Engineer: The target is a bacterial glyoxalase/bleomycin resistance protein/dioxygenase: MDYKFSHIGIPTTENKNWDGFYEPGKIHYTEFNKDEYSIEWVKFDADSPMPELMRTVPHVAYFVDNMEDALQGKDILVDTFSPAEGVRVAFIKHNGTPVEFMEVKE

The starting nanobody, numbered sequentially along its chain, is: EVQLVESGGGLVQPGGSLTLSCAASGFTINTYAMAWYRQAPGKKRELVAYITSNGVAIYMKSVKGRFTISRDNAKNSVYLQMNSLRAEDTAVYYCAARRSKYLLPYWGQGTLVTVSS

Folding the sequences together gives this model.
Amino acid sequence: MDYKFSHIGIPTTENKNWDGFYEPGKIHYTEFNKDEYSIEWVKFDADSPMPELMRTVPHVAYFVDNMEDALQGKDILVDTFSPAEGVRVAFIKHNGTPVEFMEVKE
Amino acid sequence: EVQLVESGGGLVQPGGSLTLSCAASGFTINTYAMAWYRQAPGKKRELVAYITSNGVAIYMKSVKGRFTISRDNAKNSVYLQMNSLRAEDTAVYYCAARRSKYLLPYWGQGTLVTVSS
């Protein structure tokens, strides 16, 4: 599997000048494409359905060629979902740490 | 008004090369991920190459080693260098700009590449 670095997600309780809000996850976010260090700052509303680990621990995100292959044998934290058409995302737990896979396809 | 305008398509022999260009207007590409997609007749549109704002490039398997995506933020443009072209590379090629993984991209109108003898 060829993993290409995408970004780092850092959860925060501070209010920031948010670039958007992902309603299904109750996630306020900054755009990592704007950030010199490729950081996505995220704040989860109290009613977020996302797991505690994702809400409290920074994650590293990688592009993957095929989501199903990347997830095989992994400890899945959040199974595959599509934040927008053409993008699929999943989270695994790796040695206690969240890792995000991103598949940009269609 | 946001526009992506592709150019550089045309007829080329197998084994030949083309450079596609995409000029953006109405926004600056420096904070966008940029991409090339293609659609062959009767096929679904597929990602060819994708490049982040910080220069991380990804490619579909069939074009790795033959195609190179690049960006020039000063010219507000993205390019696709296509080498060792094959008949199966024949398609309409689209430029796309994606601000975030949570949003739909902007699309260009497409440029036709035909690879035949």

Analyst: Every structure and binding effect here comes from computational prediction, not laboratory measurement.

Engineer: The first trial is V56I in the binder's CDR2, where valine only grazes target K4 and F5. Is it harmful or helpful to the complex?

Analyst: Neither; the prediction is roughly neutral. Isoleucine rests against target F5, but that contact apparently adds little. The starting design remains the parent sequence, on which the next variant is built.

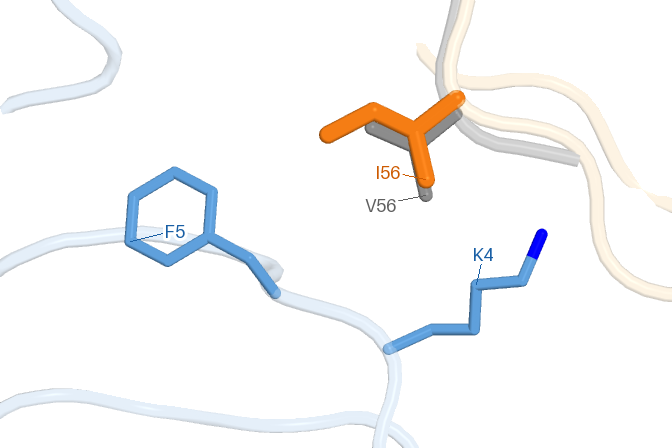
V56I is shown near target K4 and F5, with the old side chain gray, the new one orange and target residues blue. The close-ups each come from a single predicted structure, whose polar contacts are dashed; the text goes by what most predictions agree on, which may be fewer bonds.

Engineer: Binder A33, in CDR1, brushes target N33. Is A33Q likely to strengthen binding?

Analyst: No, it is predicted to weaken it greatly. Glutamine reaches target F63, the binder shifts, and its L47 and Y50 leave target V104. The longer side chain probably doesn't fit the original arrangement, so alanine stays.

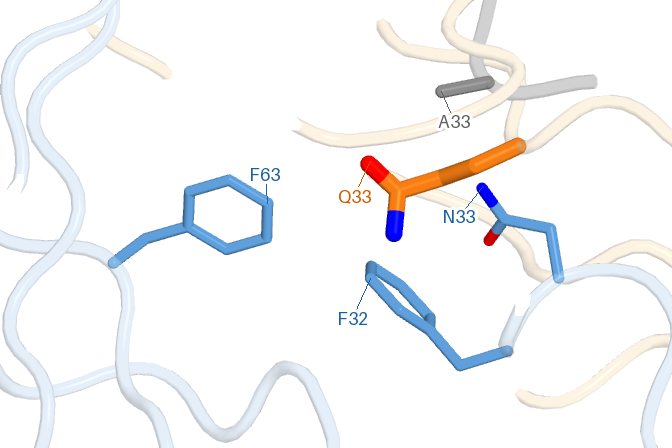
A33Q is shown with target F32, N33 and F63.

Engineer: In CDR2, I58 lies against target K4 and F63. Up, down, or flat: binding after I58L?

Analyst: Flat, as modelled. Leucine touches the same residues, though binder S53 loses its backbone hydrogen bond to target N33. A similarly sized hydrophobic side chain seems to serve about equally well. The parent sequence is unchanged.

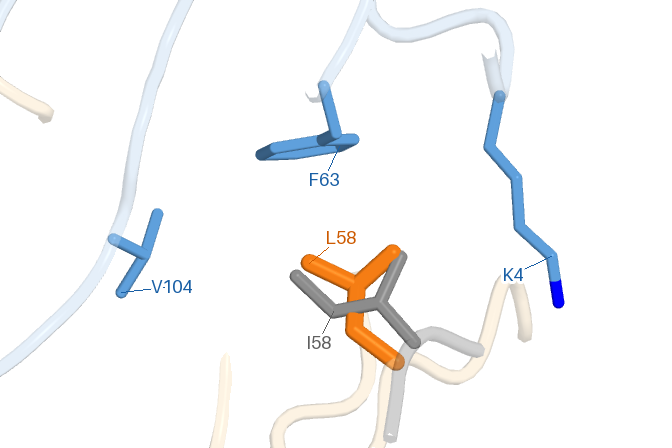
I58L is shown with target K4, F63 and V104.

Engineer: In CDR3, R99 leans on target E31 and forms a salt bridge with it. What is your verdict on R99E: a help, a hindrance, or neither?

Analyst: A help to predicted binding, so R99E joins the parent sequence. The salt bridge goes, but the backbone of binder E99 hydrogen-bonds to target N33, while that of S53 stops doing so. Binder S100 now hydrogen-bonds to target E31. The benefit may come from how the loop settles rather than from the negative charge.

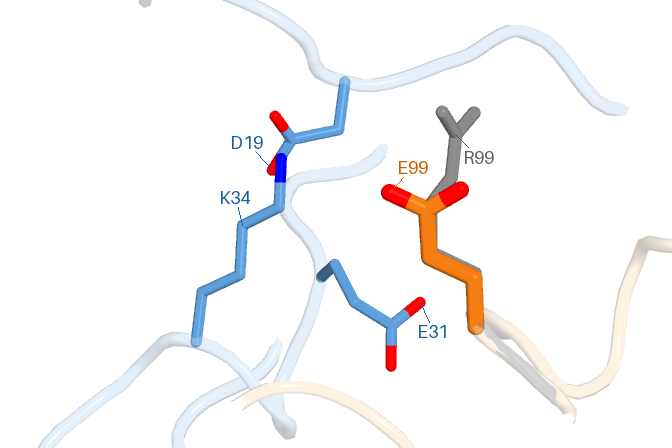
R99E is shown with target D19, E31 and K34.

Engineer: In this parent sequence, binder I58 rests on target F63. Describe the predicted binding consequence of I58A.

Analyst: Decline. It is a large one, leaving no reliable placement on the target. Alanine is probably too short to cover the F63 ring, and isoleucine is retained.

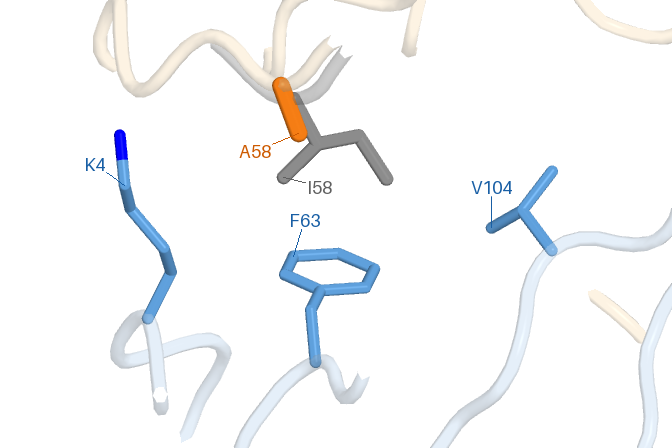
I58A is overlaid on the earlier design's pose, beside target K4, F63 and V104.

Engineer: Binder E99 has its backbone bond to target N33. Nearby in CDR3, Y102 nestles against target Y22, Y29 and P83 and hydrogen-bonds to E40. Is E99D with Y102T harmful or helpful?

Analyst: Very harmful in the prediction, and neither is kept. Threonine merely skims target A84, while aspartate sits against the like-charged target E31. The binder shifts, and its K101 loses target E100 and M102. Lost aromatic packing and charge repulsion could each contribute.

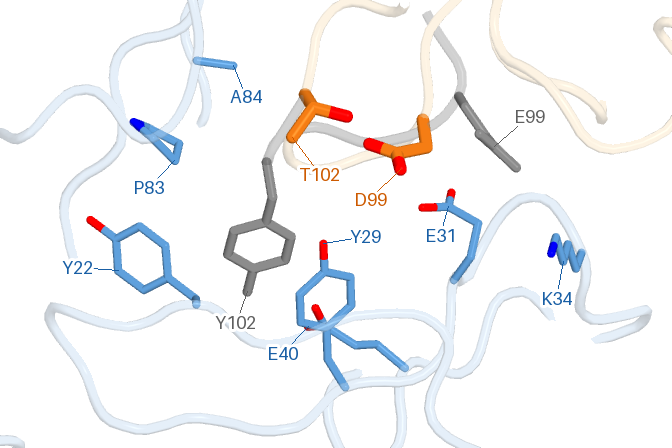
Y102T and E99D are shown with target Y22, Y29, E31, E40, P83 and A84.

Engineer: In CDR2, Y50 contacts target F63 and V104, and I58 shares F63. Is Y50F with I58P likely to strengthen binding?

Analyst: No, the expected binding is far weaker, so the pair is dropped. Phenylalanine keeps the tyrosine's partners, and proline touches target K4 and F63. However, binder V56 and A57 lose their hold on target K4, and binder K64 loses its salt bridge to target D65. Proline may distort the neighbouring backbone, but the missing tyrosine hydroxyl could also matter.

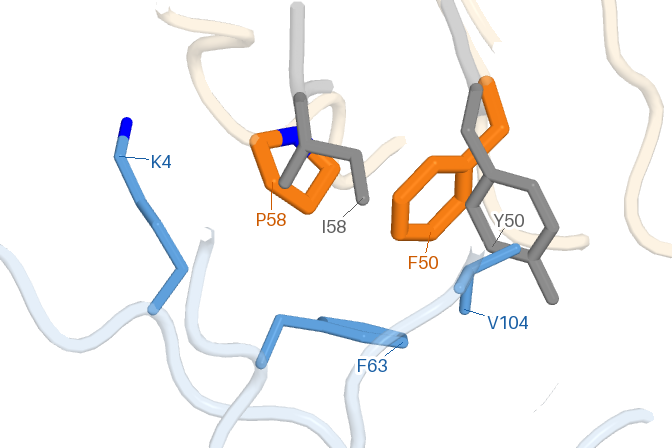
Y50F and I58P are shown with target K4, F63 and V104.

Engineer: In CDR3, K101 forms salt bridges with target E40 and E100 and lies along M102. Binder Y102 sits among target Y22, Y29, E40 and P83. Up, down, or flat: binding after K101V with Y102I?

Analyst: Sharply down, by prediction. Valine touches target A84 and V87 instead, and isoleucine hardly reaches Y29. These hydrophobic side chains presumably cannot replace a charge and a hydrogen-bonding ring, though their effects aren't separated. The parent sequence stands.

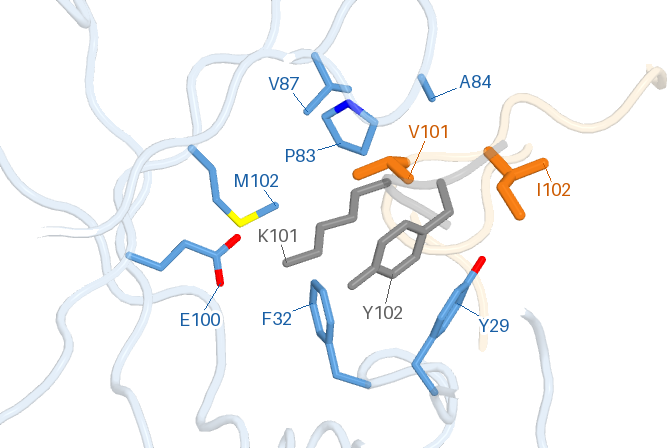
K101V and Y102I are shown with target Y29, A84, V87, E100 and M102.

Engineer: Y102E changes only that binder tyrosine, with its ring packing and its bond to target E40. What is the predicted consequence?

Analyst: Decline. The fall is steep, so tyrosine stays. Glutamate makes only glancing contact with target A84, and binder K101 loses its salt bridge to target E100. An acid probably suits this site poorly, since it offers no ring to the target's tyrosines and brings negative charge to an acidic area.

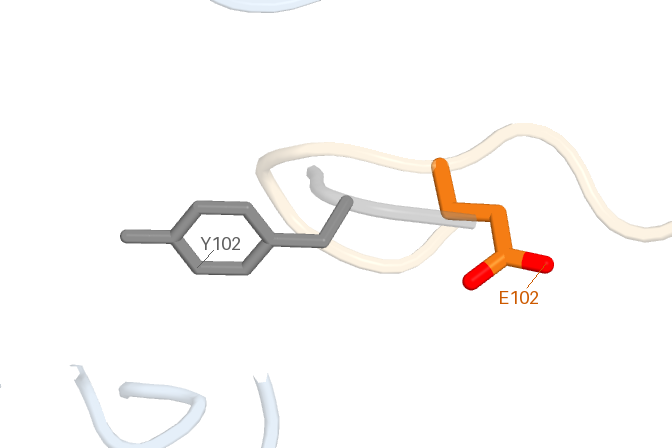
Y102E is shown with the old binder overlaid on the new pose and no target residue close enough to draw.

Engineer: L104, in CDR3, rests against target E85. Is L104M harmful or helpful?

Analyst: Neither; computed binding is about the same. Methionine also lies against E85, apparently offering nothing beyond what leucine does. The parent sequence keeps L104.

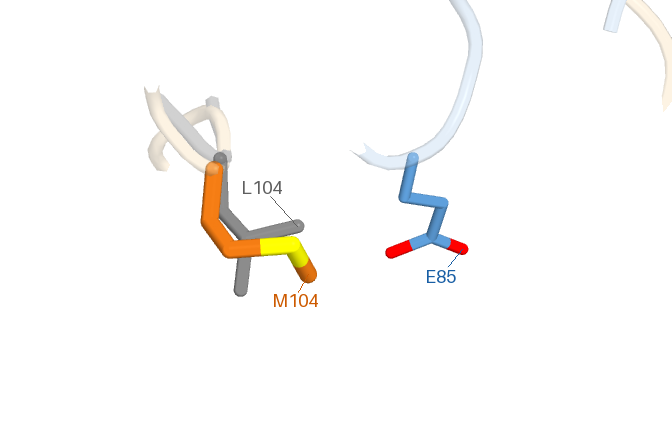
L104M is shown with target E85.

Engineer: Binder S100 hydrogen-bonds to target E31, and binder K101 engages target E40, E100 and M102. Is S100E with K101N likely to strengthen binding?

Analyst: No, it is predicted to weaken it severely, and neither carries forward. No trustworthy bound arrangement emerges, so the new contacts are unknown. Adding an acid while removing a positive charge plausibly conflicts with this acidic patch.

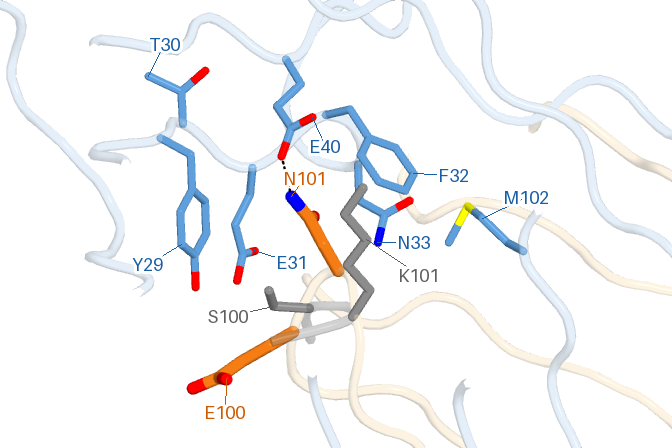
K101N and S100E are shown with target Y29, E31, E40 and M102.

Engineer: T31, in CDR1, touches target K34, while binder I58 covers target F63. Up, down, or flat: binding after T31L with I58D?

Analyst: Far down in the model, with the binder's position left uncertain. Aspartate is probably a poor partner for the nonpolar F63 ring, although T31L may share the blame. Neither is adopted.

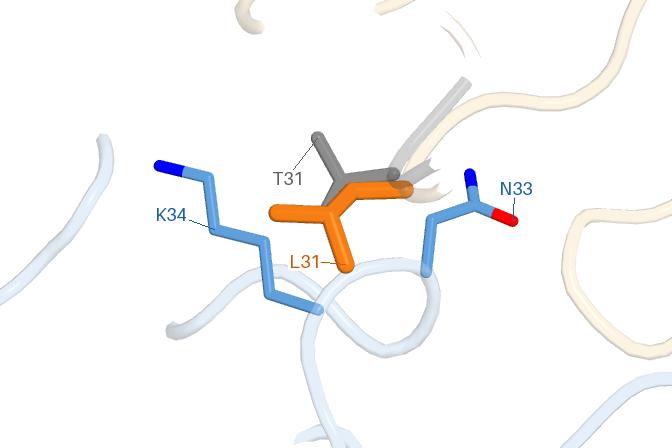
T31L is overlaid on the earlier design's pose, beside target N33 and K34.

Engineer: Binder I58 sits on target F63, and binder S100 bonds to target E31. Your verdict on I58Y with S100R: a help, a hindrance, or neither?

Analyst: A predicted hindrance, so the parent sequence holds. Tyrosine meets target F5 instead, while arginine lies against target D19 and E31 and hydrogen-bonds to the D19 backbone. The binder shifts, taking its L47 and Y50 off target V104. The new contacts seemingly fail to repay the lost packing.

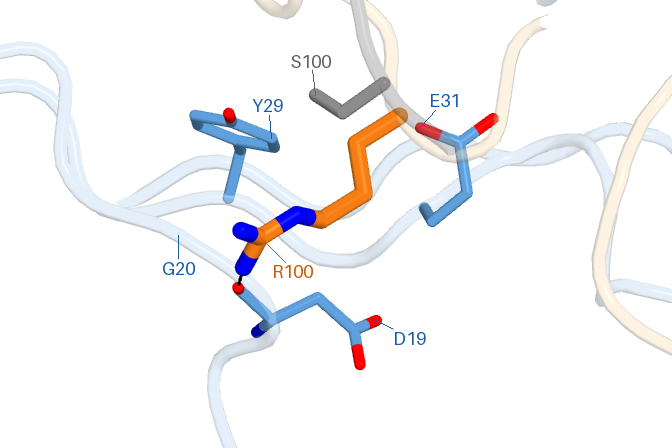
S100R is shown with target D19, G20, Y29 and E31.

Engineer: T52, in CDR2, also touches target F63, and binder Y102 contacts target Y22, Y29, E40 and P83. Give me a verdict on predicted binding after T52F with Y102I.

Analyst: Decline. It is severe, and there is no dependable complex to inspect. Phenylalanine may crowd F63, while isoleucine lacks tyrosine's ring and hydroxyl; either could be responsible. Both are set aside.

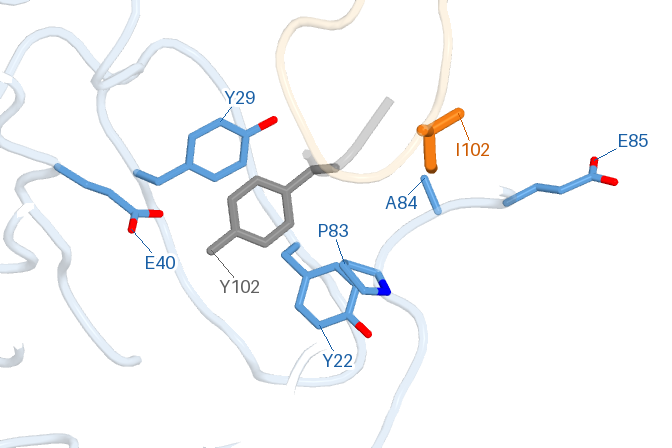
Y102I is overlaid on the earlier design's pose, near target Y22, Y29, E40 and P83.

Engineer: S53, in CDR2, touches target N33 and hydrogen-bonds to its side chain and backbone. Binder L104 leans on target E85. Is S53A with L104G harmful or helpful?

Analyst: Helpful, according to the prediction, and both enter the parent sequence. Alanine still sits against N33 without serine's hydrogen bonds, and binder E99 loses its bond there too. Glycine scarcely touches target A84, but the binder's framework R45 gains a salt bridge with target E85. Binder K101 and Y102 add packing against target H7 and E40, respectively. Removing leucine may let these neighbours settle closer, though neither substitution can be credited alone.

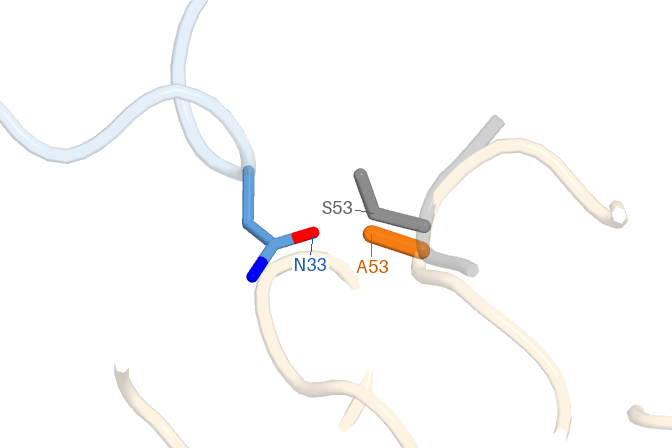
S53A is shown with target N33.

Engineer: Binder T31 meets target K34, and binder Y102 now presses against target Y22, Y29, E40 and P83, still bonding to E40. Is T31E with Y102D likely to strengthen binding?

Analyst: No, modelled binding is much weaker, with no credible placement, so both are discarded. Glutamate near a lysine looks attractive, but an acid replacing the tyrosine probably outweighs any benefit, as Y102E suggests.

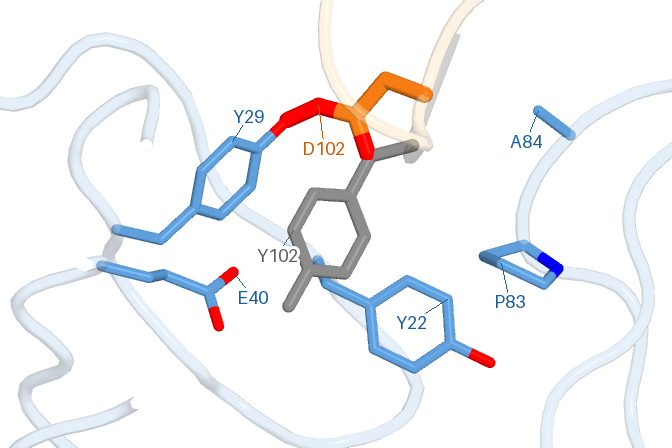
Y102D is shown with target Y22, Y29, E40, P83 and A84.

Engineer: N54, in CDR2, hydrogen-bonds to target S38. Up, down, or flat: binding after N54H?

Analyst: Up, as predicted, and N54H joins the parent sequence. Histidine lies against target N33 and S38 and hydrogen-bonds to the backbone of D35. Its ring probably helps by supplying a broader packing surface while remaining able to form a polar bond.

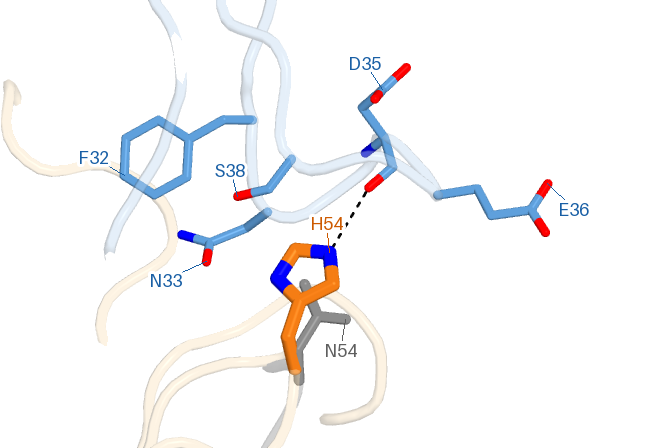
N54H is shown with target F32, N33, D35, E36 and S38.

Engineer: R98, in CDR3, hydrogen-bonds to the backbone of target E85 and rests on V87. What is your verdict on R98T: a help, a hindrance, or neither?

Analyst: A hindrance to expected binding, so arginine stays. Threonine makes no consistent contact with the target, probably because it is too short to reach that loop. A new hydrogen bond from binder S100 to target Y29 apparently doesn't compensate.

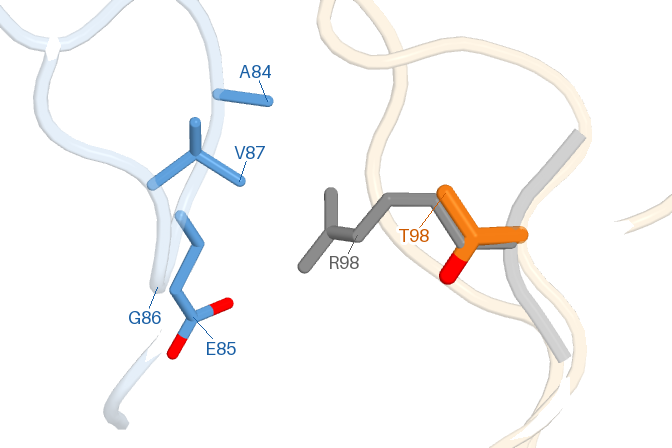
R98T is shown with target A84, E85, G86 and V87.

Engineer: Which variant ranks best overall?

Analyst: The one carrying S53A, N54H, R99E and L104G. Its predicted binding is far better than the starting design's, and its interface is modelled with confidence.

Its sequence is: EVQLVESGGGLVQPGGSLTLSCAASGFTINTYAMAWYRQAPGKKRELVAYITAHGVAIYMKSVKGRFTISRDNAKNSVYLQMNSLRAEDTAVYYCAARESKYLGPYWGQGTLVTVSS

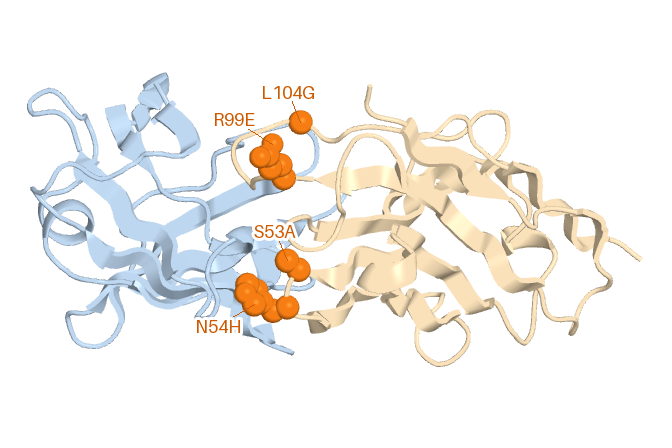
The whole final complex is shown with the target pale blue, the binder pale orange and side chains that differ from the start as orange spheres.

Engineer: What does this target want from a binder?

Analyst: In CDR3, the predictions favor tyrosine at 102, with its ring against target Y22, Y29 and P83 and a hydrogen bond to E40. Every variant replacing it fares far worse. They also favor a long, positive lysine at 101 for target E40 and E100, though that evidence comes from paired substitutions, and arginine at 98 to reach target E85 and V87. Positive charge isn't preferred everywhere: glutamate outranks arginine at 99, next to a serine at 100 that bonds to target E31.

In CDR2, they favor Y50, T52 and a medium-sized aliphatic residue at 58, isoleucine or leucine, gathered around target F63. Histidine suits 54, where it can both pack and hydrogen-bond. Alanine at 53 and glycine at 104 are favored as a pair.

The predictions argue against lengthening binder A33 to glutamine, shortening I58 or R98, or putting an acid at 102. They also disfavor changes that gain a contact while pulling binder L47 and Y50 away from target V104.